# Nanobody substitutions at a helical site on sigma-70

A tryptophan, flanked by tyrosines along a helix, is the most distinctive residue of this site on RNA polymerase subunit sigma-70 from Bacteroidota. The binder is a 126-residue nanobody with three antigen-binding loops, CDR1, CDR2 and CDR3. All structures and binding effects described here are computed, and none is measured.

Target sequence, possibly a single domain: MKQQEKKQYITNLYNKFWKELYIIAFRRLKDEAQVEDILQDLFLSLLESDYELENENSVRSLLHTRLKSRIIDFFRKELLKLNFKNQEASKVETNSNSSDDHLMSRELESVVMQEIKALPEKMKEIFLLSRHEMLSNDEIAGRLNISNKTVRNQLSTAIKRIRLTVNRYNSDECEPASVNLIITLAALLLRDY

Starting nanobody: AVQLQASGGGFVQPGGSLRLSCAASGFSIGWGIMGWFRQAPGKEREFVSAILPVFGTTYYADSVKGRFTISRDNSKNTVYLQMNSLRAEDTATYYCARRHGPDLDGLREPEEYDVWGQGTQVTVSS

Co-folded model of the target and the binder:
């Protein structure tokens, strides 16, 4: 594909899909500037790709997959920043390099994903609708035909179990912001739920 | 808060030049369409120029083609309008605006833009 044709093709994709991608990203990030930066980088990156997809559904799927990957990367970076700050606040000397920090983060992601997978089936379904699909408690209650109180109670129990697992893994109580980030990240990583 | 702040206006003689700046906060200027509009007293706000997201494709009103250049600096989150060969009919209050999303329909229509700066006065007179 010639460079001018590629730019026009990407512009057409941008025009067609920007709103649906924006809504999905904003639900997770809740920050207009961050959503806009991620989306801009997503579409600019298509210039470096050799994608010549022939149908709209394949293109939509690719854009959603790439958006999800970039949101995951953003949360991983935010989690690393919080873990690094926590180490400085406790005055623990660290000799780890950035490769070791990434490996420790990936181990915590795996531990949390296993805890989510071990949730009772009804609790897991409610939890993933909340943290993977970003549905409100009322939306979950309506979809599953259960009370809002049941949804709140199931989510509270699930979050408590995951928090205990995170604290056990780190041997210290983690900041609520760090726990929320790892929960969100682990839920996003569970593709086959 | 989402804000735009236009600056750089002033008094110039015919044939002179000015460079307007539009600093954005609360959103990325690399996203959506950024435009310049102008309004002379007693007239409606009219399209001057726009720059598209991603590749920075530019559009101009016929009355300013070849004399005005729109540009942006994403690192400073700022859009510029370089105005050369200014004429008396260029006298107006100039506004920068953001259009959310990259949709080209209505590019030249002020009502399609959702964030506006407070305008900066450009006066061209001898």
């Amino acid at each position: 594909m010639k460079q001018q044709e590629k730019k026009q093709y990407i512009t057409n994709l941008y025009n067609k899909f920007w709103k649906e991608l924006y809504i999905i990203a904003f639900r997770r990030l809740k920050d207009e500037a961050q959503v806009e930066d991620i989306l801009q980088d997503l579409f600019l990156s298509l210039l470096e790709s050799d994608y010549e997809l022939e149908n709209e559904n394949s293109v939509r799927s690719l854009l959603h997959t790439r958006l999800k990957s970039r949101i995951i990367d953003f949360f991983r970076k935010e989690l690393l920043k919080l873990n690094f700050k926590n180490q400085e606040a406790s005055k623990v000397e660290t000799n780890s390099n950035s490769s070791d920090d990434h490996l420790m983060s990936r181990e915590l992601e795996s531990v949390v994903m296993q805890e989510i997978k071990a949730l009772p089936e009804k609790m897991k379904e409610i939890f993933l609708l909340s943290r993977h699909e970003m549905l409100s408690n009322d939306e979950i209650a309506g979809r599953l035909n259960i009370s809002n109180k049941t949804v709140r109670n199931q989510l509270s129990t699930a979050i408590k179990r995951i928090r205990l697992t995170v604290n056990r893994y780190n041997s210290d109580e983690c900041e609520p912001a760090s726990v929320n980030l790892i929960i969100t990240l682990a839920a996003l990583l569970l593709r086959d739920y | 808060a989402v804000q735009l702040q236009a600056s750089g206006g002033g008094f110039v003689q015919p044939g002179g030049s000015l460079r307007l700046s539009c600093a954005a906060s609360g959103f990325s200027i690399g996203w959506g369409i950024m435009g310049w509009f102008r309004q002379a007293p007693g007239k409606e706000r009219e399209f001057v120029s726009a720059i598209l997201p991603v590749f920075g494709t530019t559009y101009y009103a016929d009355s300013v083609k070849g004399r005005f250049t729109i540009s942006r600096d994403n690192s400073k989150n700022t859009v510029y309008l370089q105005m050369n060969s200014l004429r008396a009919e260029d006298t107006a209050t100039y506004y920068c605006a953001r259009r959310h999303g990259p949709d080209l329909d209505g590019l030249r229509e002020p009502e399609e833009y959702d964030v506006w700066g407070q305008g900066t006065q450009v006066t061209v007179s001898s």

Numbering is sequential along each chain and follows no antibody scheme. Each candidate introduces substitutions into the working design, the best nanobody so far, and is compared with it.

## The binder's three loops

Carrying Ser28 to Lys in CDR1, with Gly101 to Trp and Pro102 to Leu in CDR3, the binder is predicted to attach less firmly. Neither this candidate nor the starting nanobody can be placed reliably on the target, so contacts cannot explain the difference.

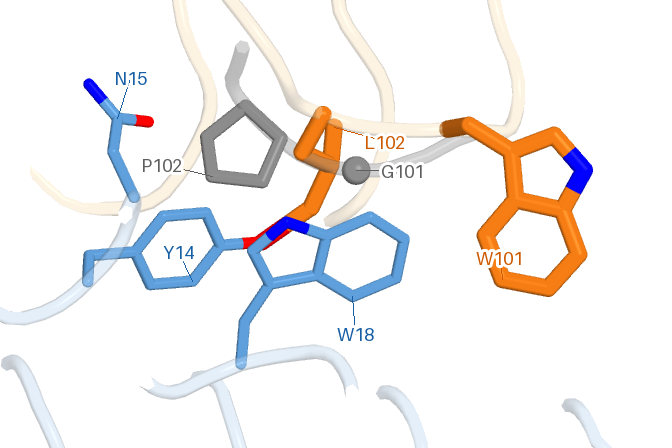
Pro102 to Leu and Gly101 to Trp, with old side chains gray, new ones orange, and target Tyr14, Asn15 and Trp18 blue. These views use one predicted model apiece and draw its polar contacts as dashes; only those that persist from model to model count as bonds in the text.

Following Val54 to Phe and Phe55 to Met in CDR2, with His100 to Val in CDR3, the target is expected to be bound less well. All three new side chains are hydrophobic, but the binding mode remains uncertain.

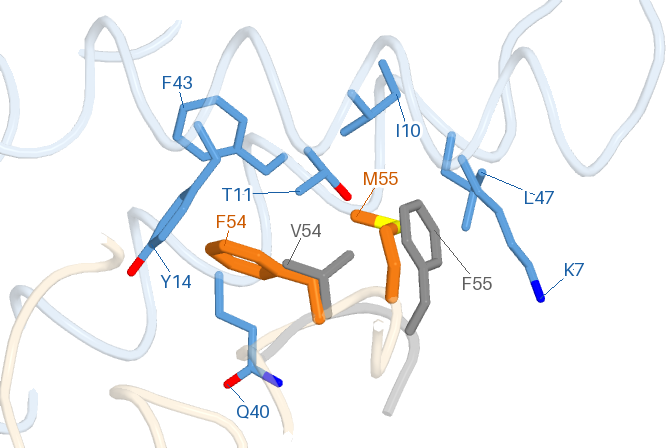
Phe55 to Met and Val54 to Phe, with target Ile10, Tyr14 and Phe43.

The computed outcome of His100 to Met, Gly101 to Trp and Asp103 to Tyr is a less stable complex. This bulkier, less polar CDR3 also lacks a dependable placement.

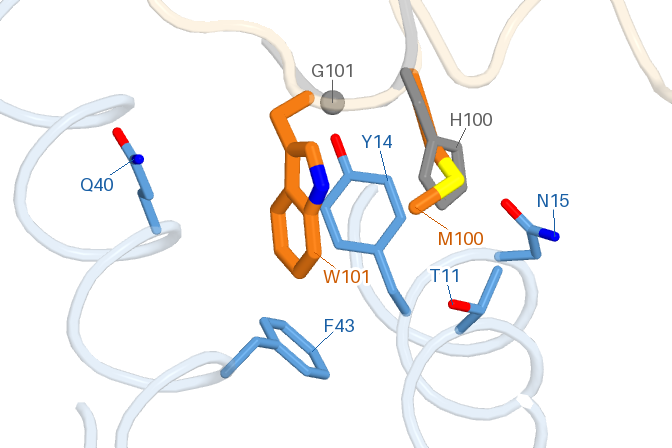
His100 to Met and Gly101 to Trp, with target Tyr14 and Phe43, the old binder superposed on the new pose.

With Phe27 to Trp, Phe55 to Leu and Arg98 to Leu, one in each loop, the predicted grip is weaker. No trustworthy structure indicates which substitution is responsible.

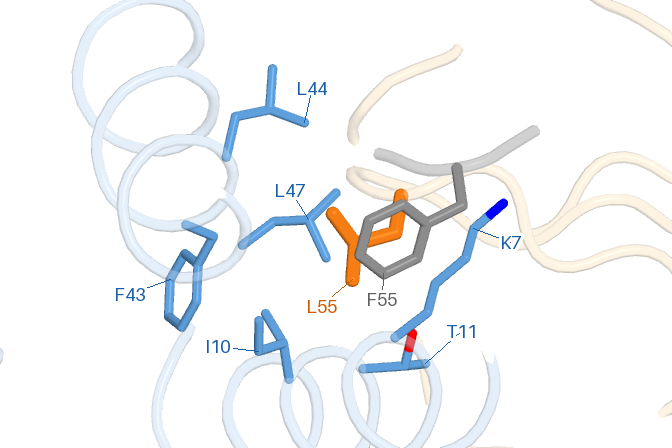
Phe55 to Leu, with target Ile10, Phe43 and Leu47.

Carrying Trp31 to His in CDR1, with Pro53 to Val and Phe55 to Glu in CDR2, the binder is expected to attach less firmly. Losing two large hydrophobic rings may matter, although the geometry is again unresolved. The starting nanobody remains the working design.

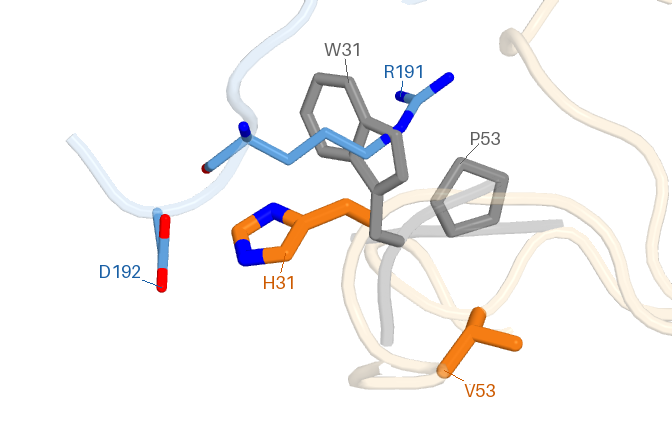
Trp31 to His and Pro53 to Val, with target Arg191 and Asp192, the old binder superposed on the new pose.

## CDR3 and the target helix around Tyr14

Following Pro53 to Leu and Pro102 to Gly, the target is predicted to be bound far better, and this candidate becomes the working design. A defined pose emerges in which the Gly102 backbone hydrogen-bonds to target Tyr14, while binder Leu53 makes no consistent contact. Proline restricts the backbone, so its removal may let either loop settle against the target, but the two effects cannot be separated.

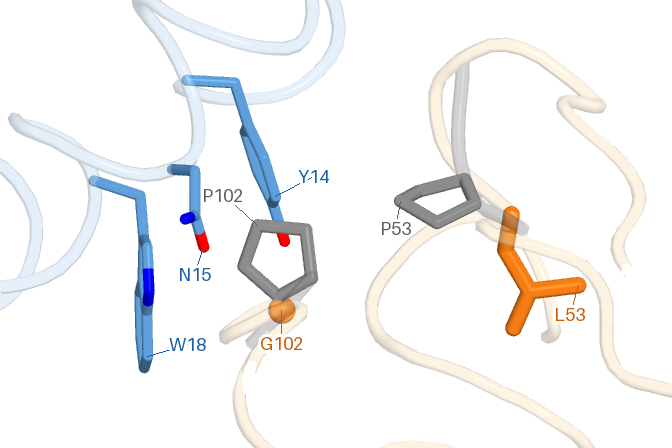
Pro102 to Gly and Pro53 to Leu, with target Tyr14, Asn15 and Trp18.

The modelled outcome of Gly30 to Ser in CDR1, with Gly101 to Ala and Asp103 to Ser, is a destabilized complex. Binder Ala101 and Phe55 gain packing against target Trp18 and Leu44, respectively. However, binder Trp31 leaves target Phe43 and binder His100 loses its hydrogen bond to target Glu32, which may outweigh those gains.

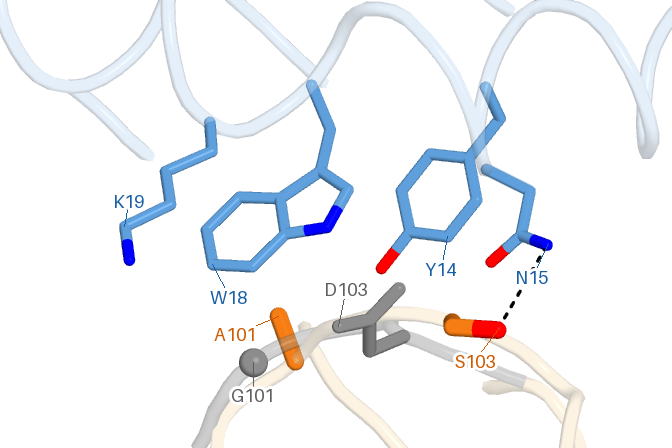
Asp103 to Ser and Gly101 to Ala, with target Asn15, Trp18 and Lys19.

With Arg98 to Ile, Asp103 to Phe and Leu104 to Tyr, the predicted grip is far weaker. In the working design, Arg98 forms a salt bridge with target Glu36, and Leu104 lies against target Asn15 and hydrogen-bonds to it through the backbone. Isoleucine cannot supply that charge, a plausible cost, though the candidate's own placement is unreliable.

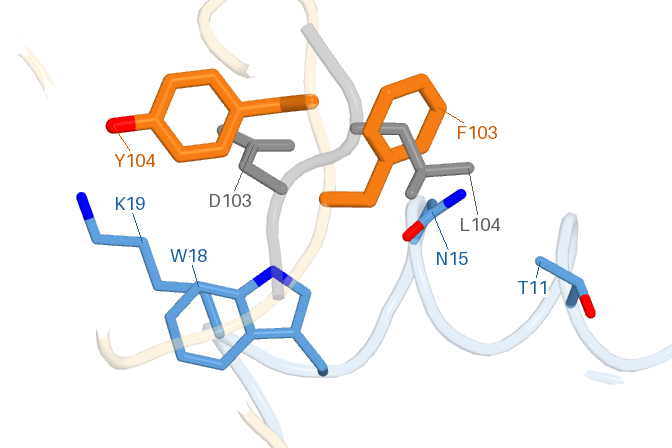
Asp103 to Phe and Leu104 to Tyr, with target Asn15 and Trp18.

## The target face from Trp18 to Phe43

Carrying Phe55 to Leu, His100 to Arg and Gly102 to Pro, the binder is predicted to attach about as firmly, and the working design stands. Leu55 keeps the phenylalanine's packing partners and adds target Leu47, while binder Arg100 forms a salt bridge with target Glu32. Binder Pro102 rests on target Tyr14 and Trp18. Backbone hydrogen bonds to target Lys7 and Tyr14 disappear, so gains and losses may cancel.

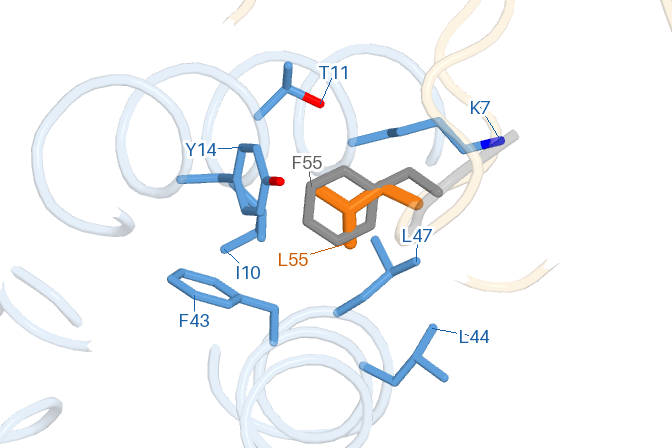
Phe55 to Leu, with target Ile10, Tyr14, Phe43 and Leu47.

Following Val54 to Leu, Gly56 to Trp and Gly101 to Phe, the target is expected to be bound far less well. Beforehand, Val54 nestles against target Tyr14 and Gln40, and the glycines graze target Lys7 and Trp18. The larger side chains may not fit, but no credible pose remains to confirm this.

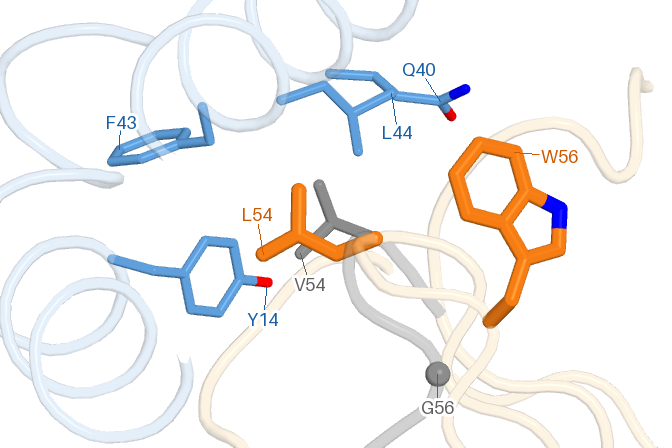
Val54 to Leu and Gly56 to Trp, with target Tyr14 and Gln40.

The computed outcome of His100 to Met and Gly102 to Met is a greatly destabilized complex. Both methionines find packing partners, but the hydrogen bond to target Glu32 is lost and the binder shifts. Its Trp31 gives up target Trp18, Glu36 and Leu39 while gaining Ile10, suggesting that new contacts compensate poorly for unseating this ring.

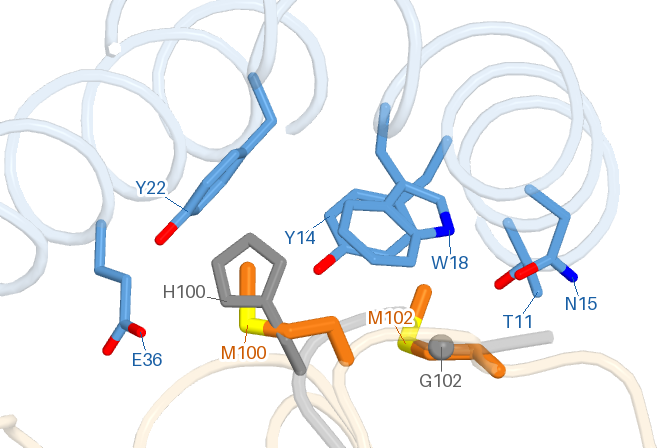
His100 to Met and Gly102 to Met, with target Tyr14 and Trp18, the old binder superposed on the new pose.

With Phe55 to Leu, Arg99 to Leu and Asp103 to Ser, the predicted grip improves, and all three enter the working design. Leu55 again loses the backbone bond to target Lys7 and adds Leu47 to its packing against target Ile10, Thr11, Tyr14 and Phe43, a largely nonpolar patch suited to leucine. In CDR3, position 99 has no persistent contact before or after, and Ser103 only brushes target Trp18. The contacts do not single out a cause.

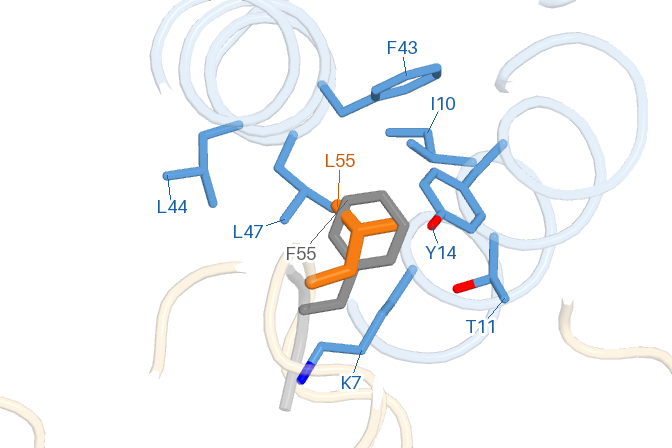
Phe55 to Leu, with target Ile10, Thr11, Phe43 and Leu47.

Carrying Gly30 to Leu, Tyr59 to Arg and Ser103 to Phe, one in each loop, the binder is expected to attach far less firmly. These peripheral positions now engage target Gln40, Gln8 and Asn15, respectively. Meanwhile binder Gly102 loses its bond to target Tyr14 and binder Leu104 leaves target Asn15, perhaps displaced by the new phenylalanine.

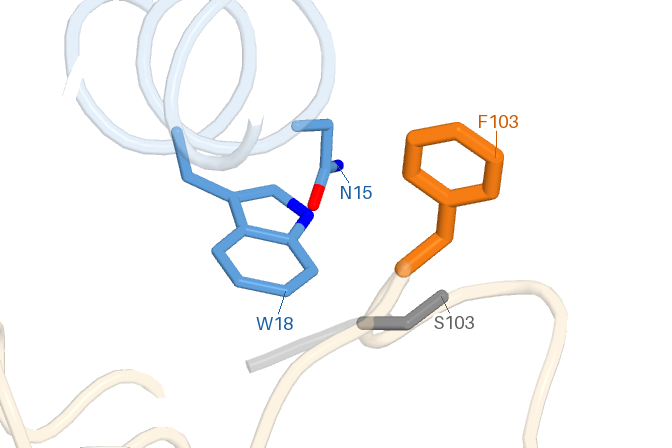
Ser103 to Phe, with target Asn15 and Trp18.

## CDR2 and the target surface from Lys7 to Leu47

Following Leu55 to Ile and Gly102 to Glu, the target is predicted to be bound less well. Isoleucine, branched nearer the backbone, meets target Lys7 but no longer reaches Phe43 or Leu47. Binder Glu102 lacks the glycine's backbone bonds to target Tyr14 and Trp18. Either loss could be responsible.

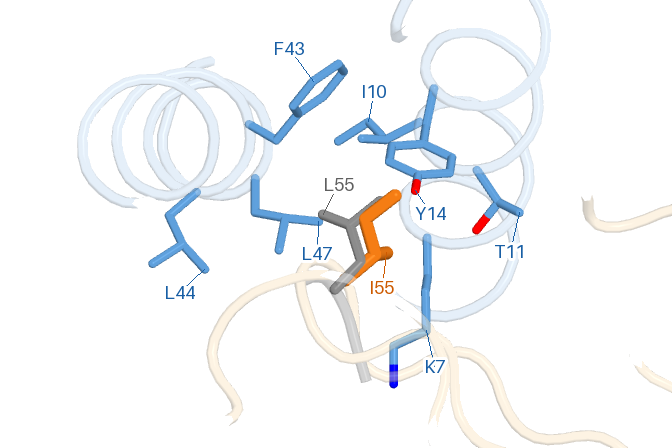
Leu55 to Ile, with target Lys7, Ile10, Phe43 and Leu47.

The modelled outcome of Leu55 to Phe, Gly102 to Pro and Ser103 to Asp, all reversions to starting residues, is a less stable complex. Phe55 retains the leucine's partners and regains the bond to target Lys7. Binder Pro102 forfeits the backbone bonds to target Tyr14 and Trp18, which tentatively places the cost in CDR3.

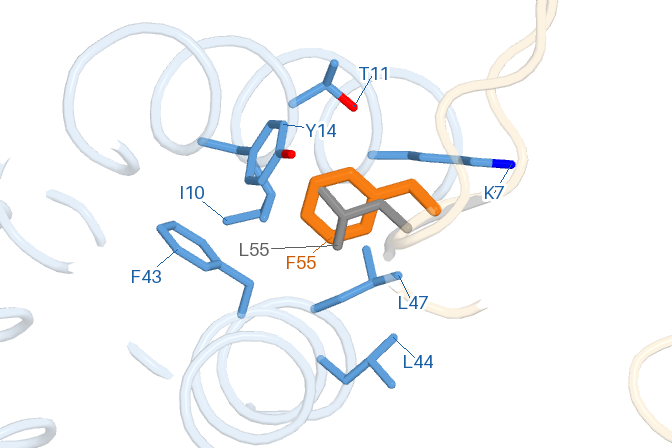
Leu55 to Phe, with target Lys7, Tyr14, Phe43 and Leu47.

With Trp31 to Gln, Leu55 to Trp and Gly102 to Asn, the predicted grip is far weaker, and the pose becomes uncertain. In the working design, Trp31 spans target Tyr14, Trp18, Tyr22, Glu36 and Leu39. Glutamine probably cannot cover that aromatic-rich surface, although the other substitutions also alter contact positions.

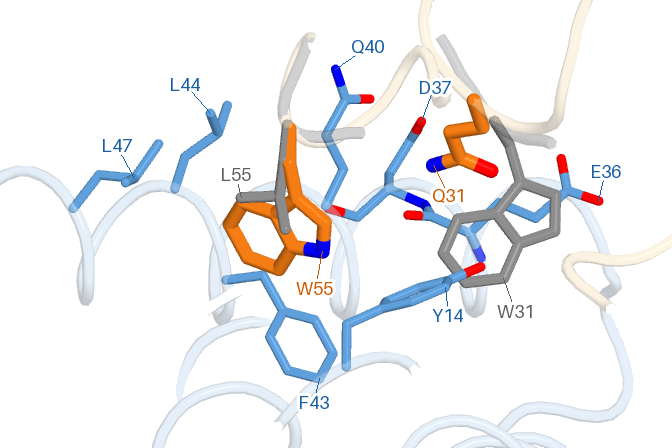
Leu55 to Trp and Trp31 to Gln, with target Tyr14, Glu36 and Phe43, the candidate superposed on the earlier pose.

Carrying Leu53 to Val and Gly56 to Ala in CDR2, with Glu109 to Arg in CDR3, the binder is predicted to attach more firmly, and all three are kept. Ala56 turns a glancing contact with target Lys7 into a backbone hydrogen bond. Binder Trp31 trades target Tyr22 for Gln40 and Phe43, while binder His100 loses a bond to target Glu36. Positions 53 and 109 still make no lasting contact, so any contribution from them is presumably indirect.

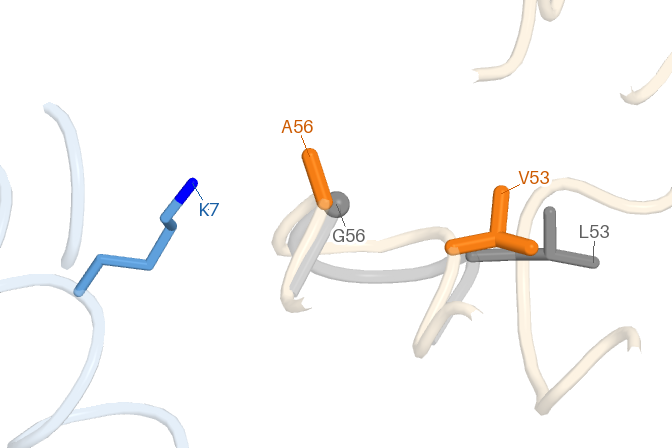
Gly56 to Ala and Leu53 to Val, with target Lys7.

## The whole interface

This last candidate is the best overall, with far better predicted binding than the start and an interface modelled with moderate confidence. Its accumulated substitutions give Val53, Leu55, Ala56, Leu99, Gly102, Ser103 and Arg109.

Final nanobody: AVQLQASGGGFVQPGGSLRLSCAASGFSIGWGIMGWFRQAPGKEREFVSAILVVLATTYYADSVKGRFTISRDNSKNTVYLQMNSLRAEDTATYYCARLHGGSLDGLRRPEEYDVWGQGTQVTVSS

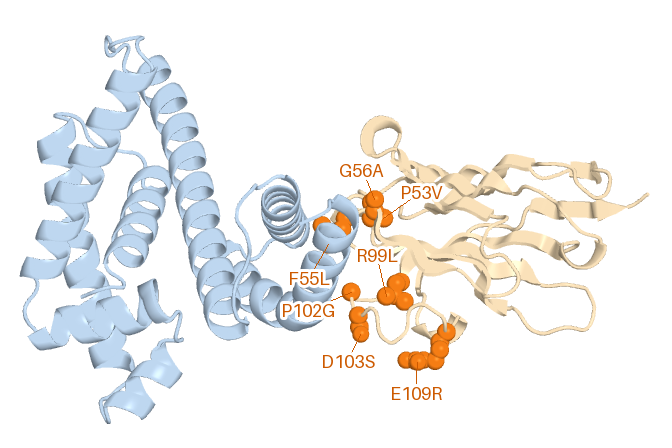
The final complex, with the target pale blue, the binder pale orange and side chains that differ from the start as orange spheres.

The predictions favor a broad aromatic side chain at binder position 31, where tryptophan covers target Tyr14, Trp18, Glu36, Leu39, Gln40 and Phe43. At position 55 they favor a hydrophobic residue, such as leucine, that reaches from target Ile10 and Thr11 to Phe43 and Leu47. Aliphatic binder residues complete the packing: Leu52 against target Tyr14, Val54 against target Gln40 and Leu44, and Leu104 against target Tyr14 and Asn15. The binder's small Ala56, Thr57 and Gly102 supply hydrogen bonds to target Lys7, Thr11 and Tyr14, respectively.

The predictions disfavor candidates that replace binder Trp31 or Arg98, enlarge Val54 or Gly101, or put an aromatic ring at position 103. Because every candidate combines substitutions, these preferences are inferences. Overall, the models favor a well-seated hydrophobic center and close backbone contact over added bulk at the rim.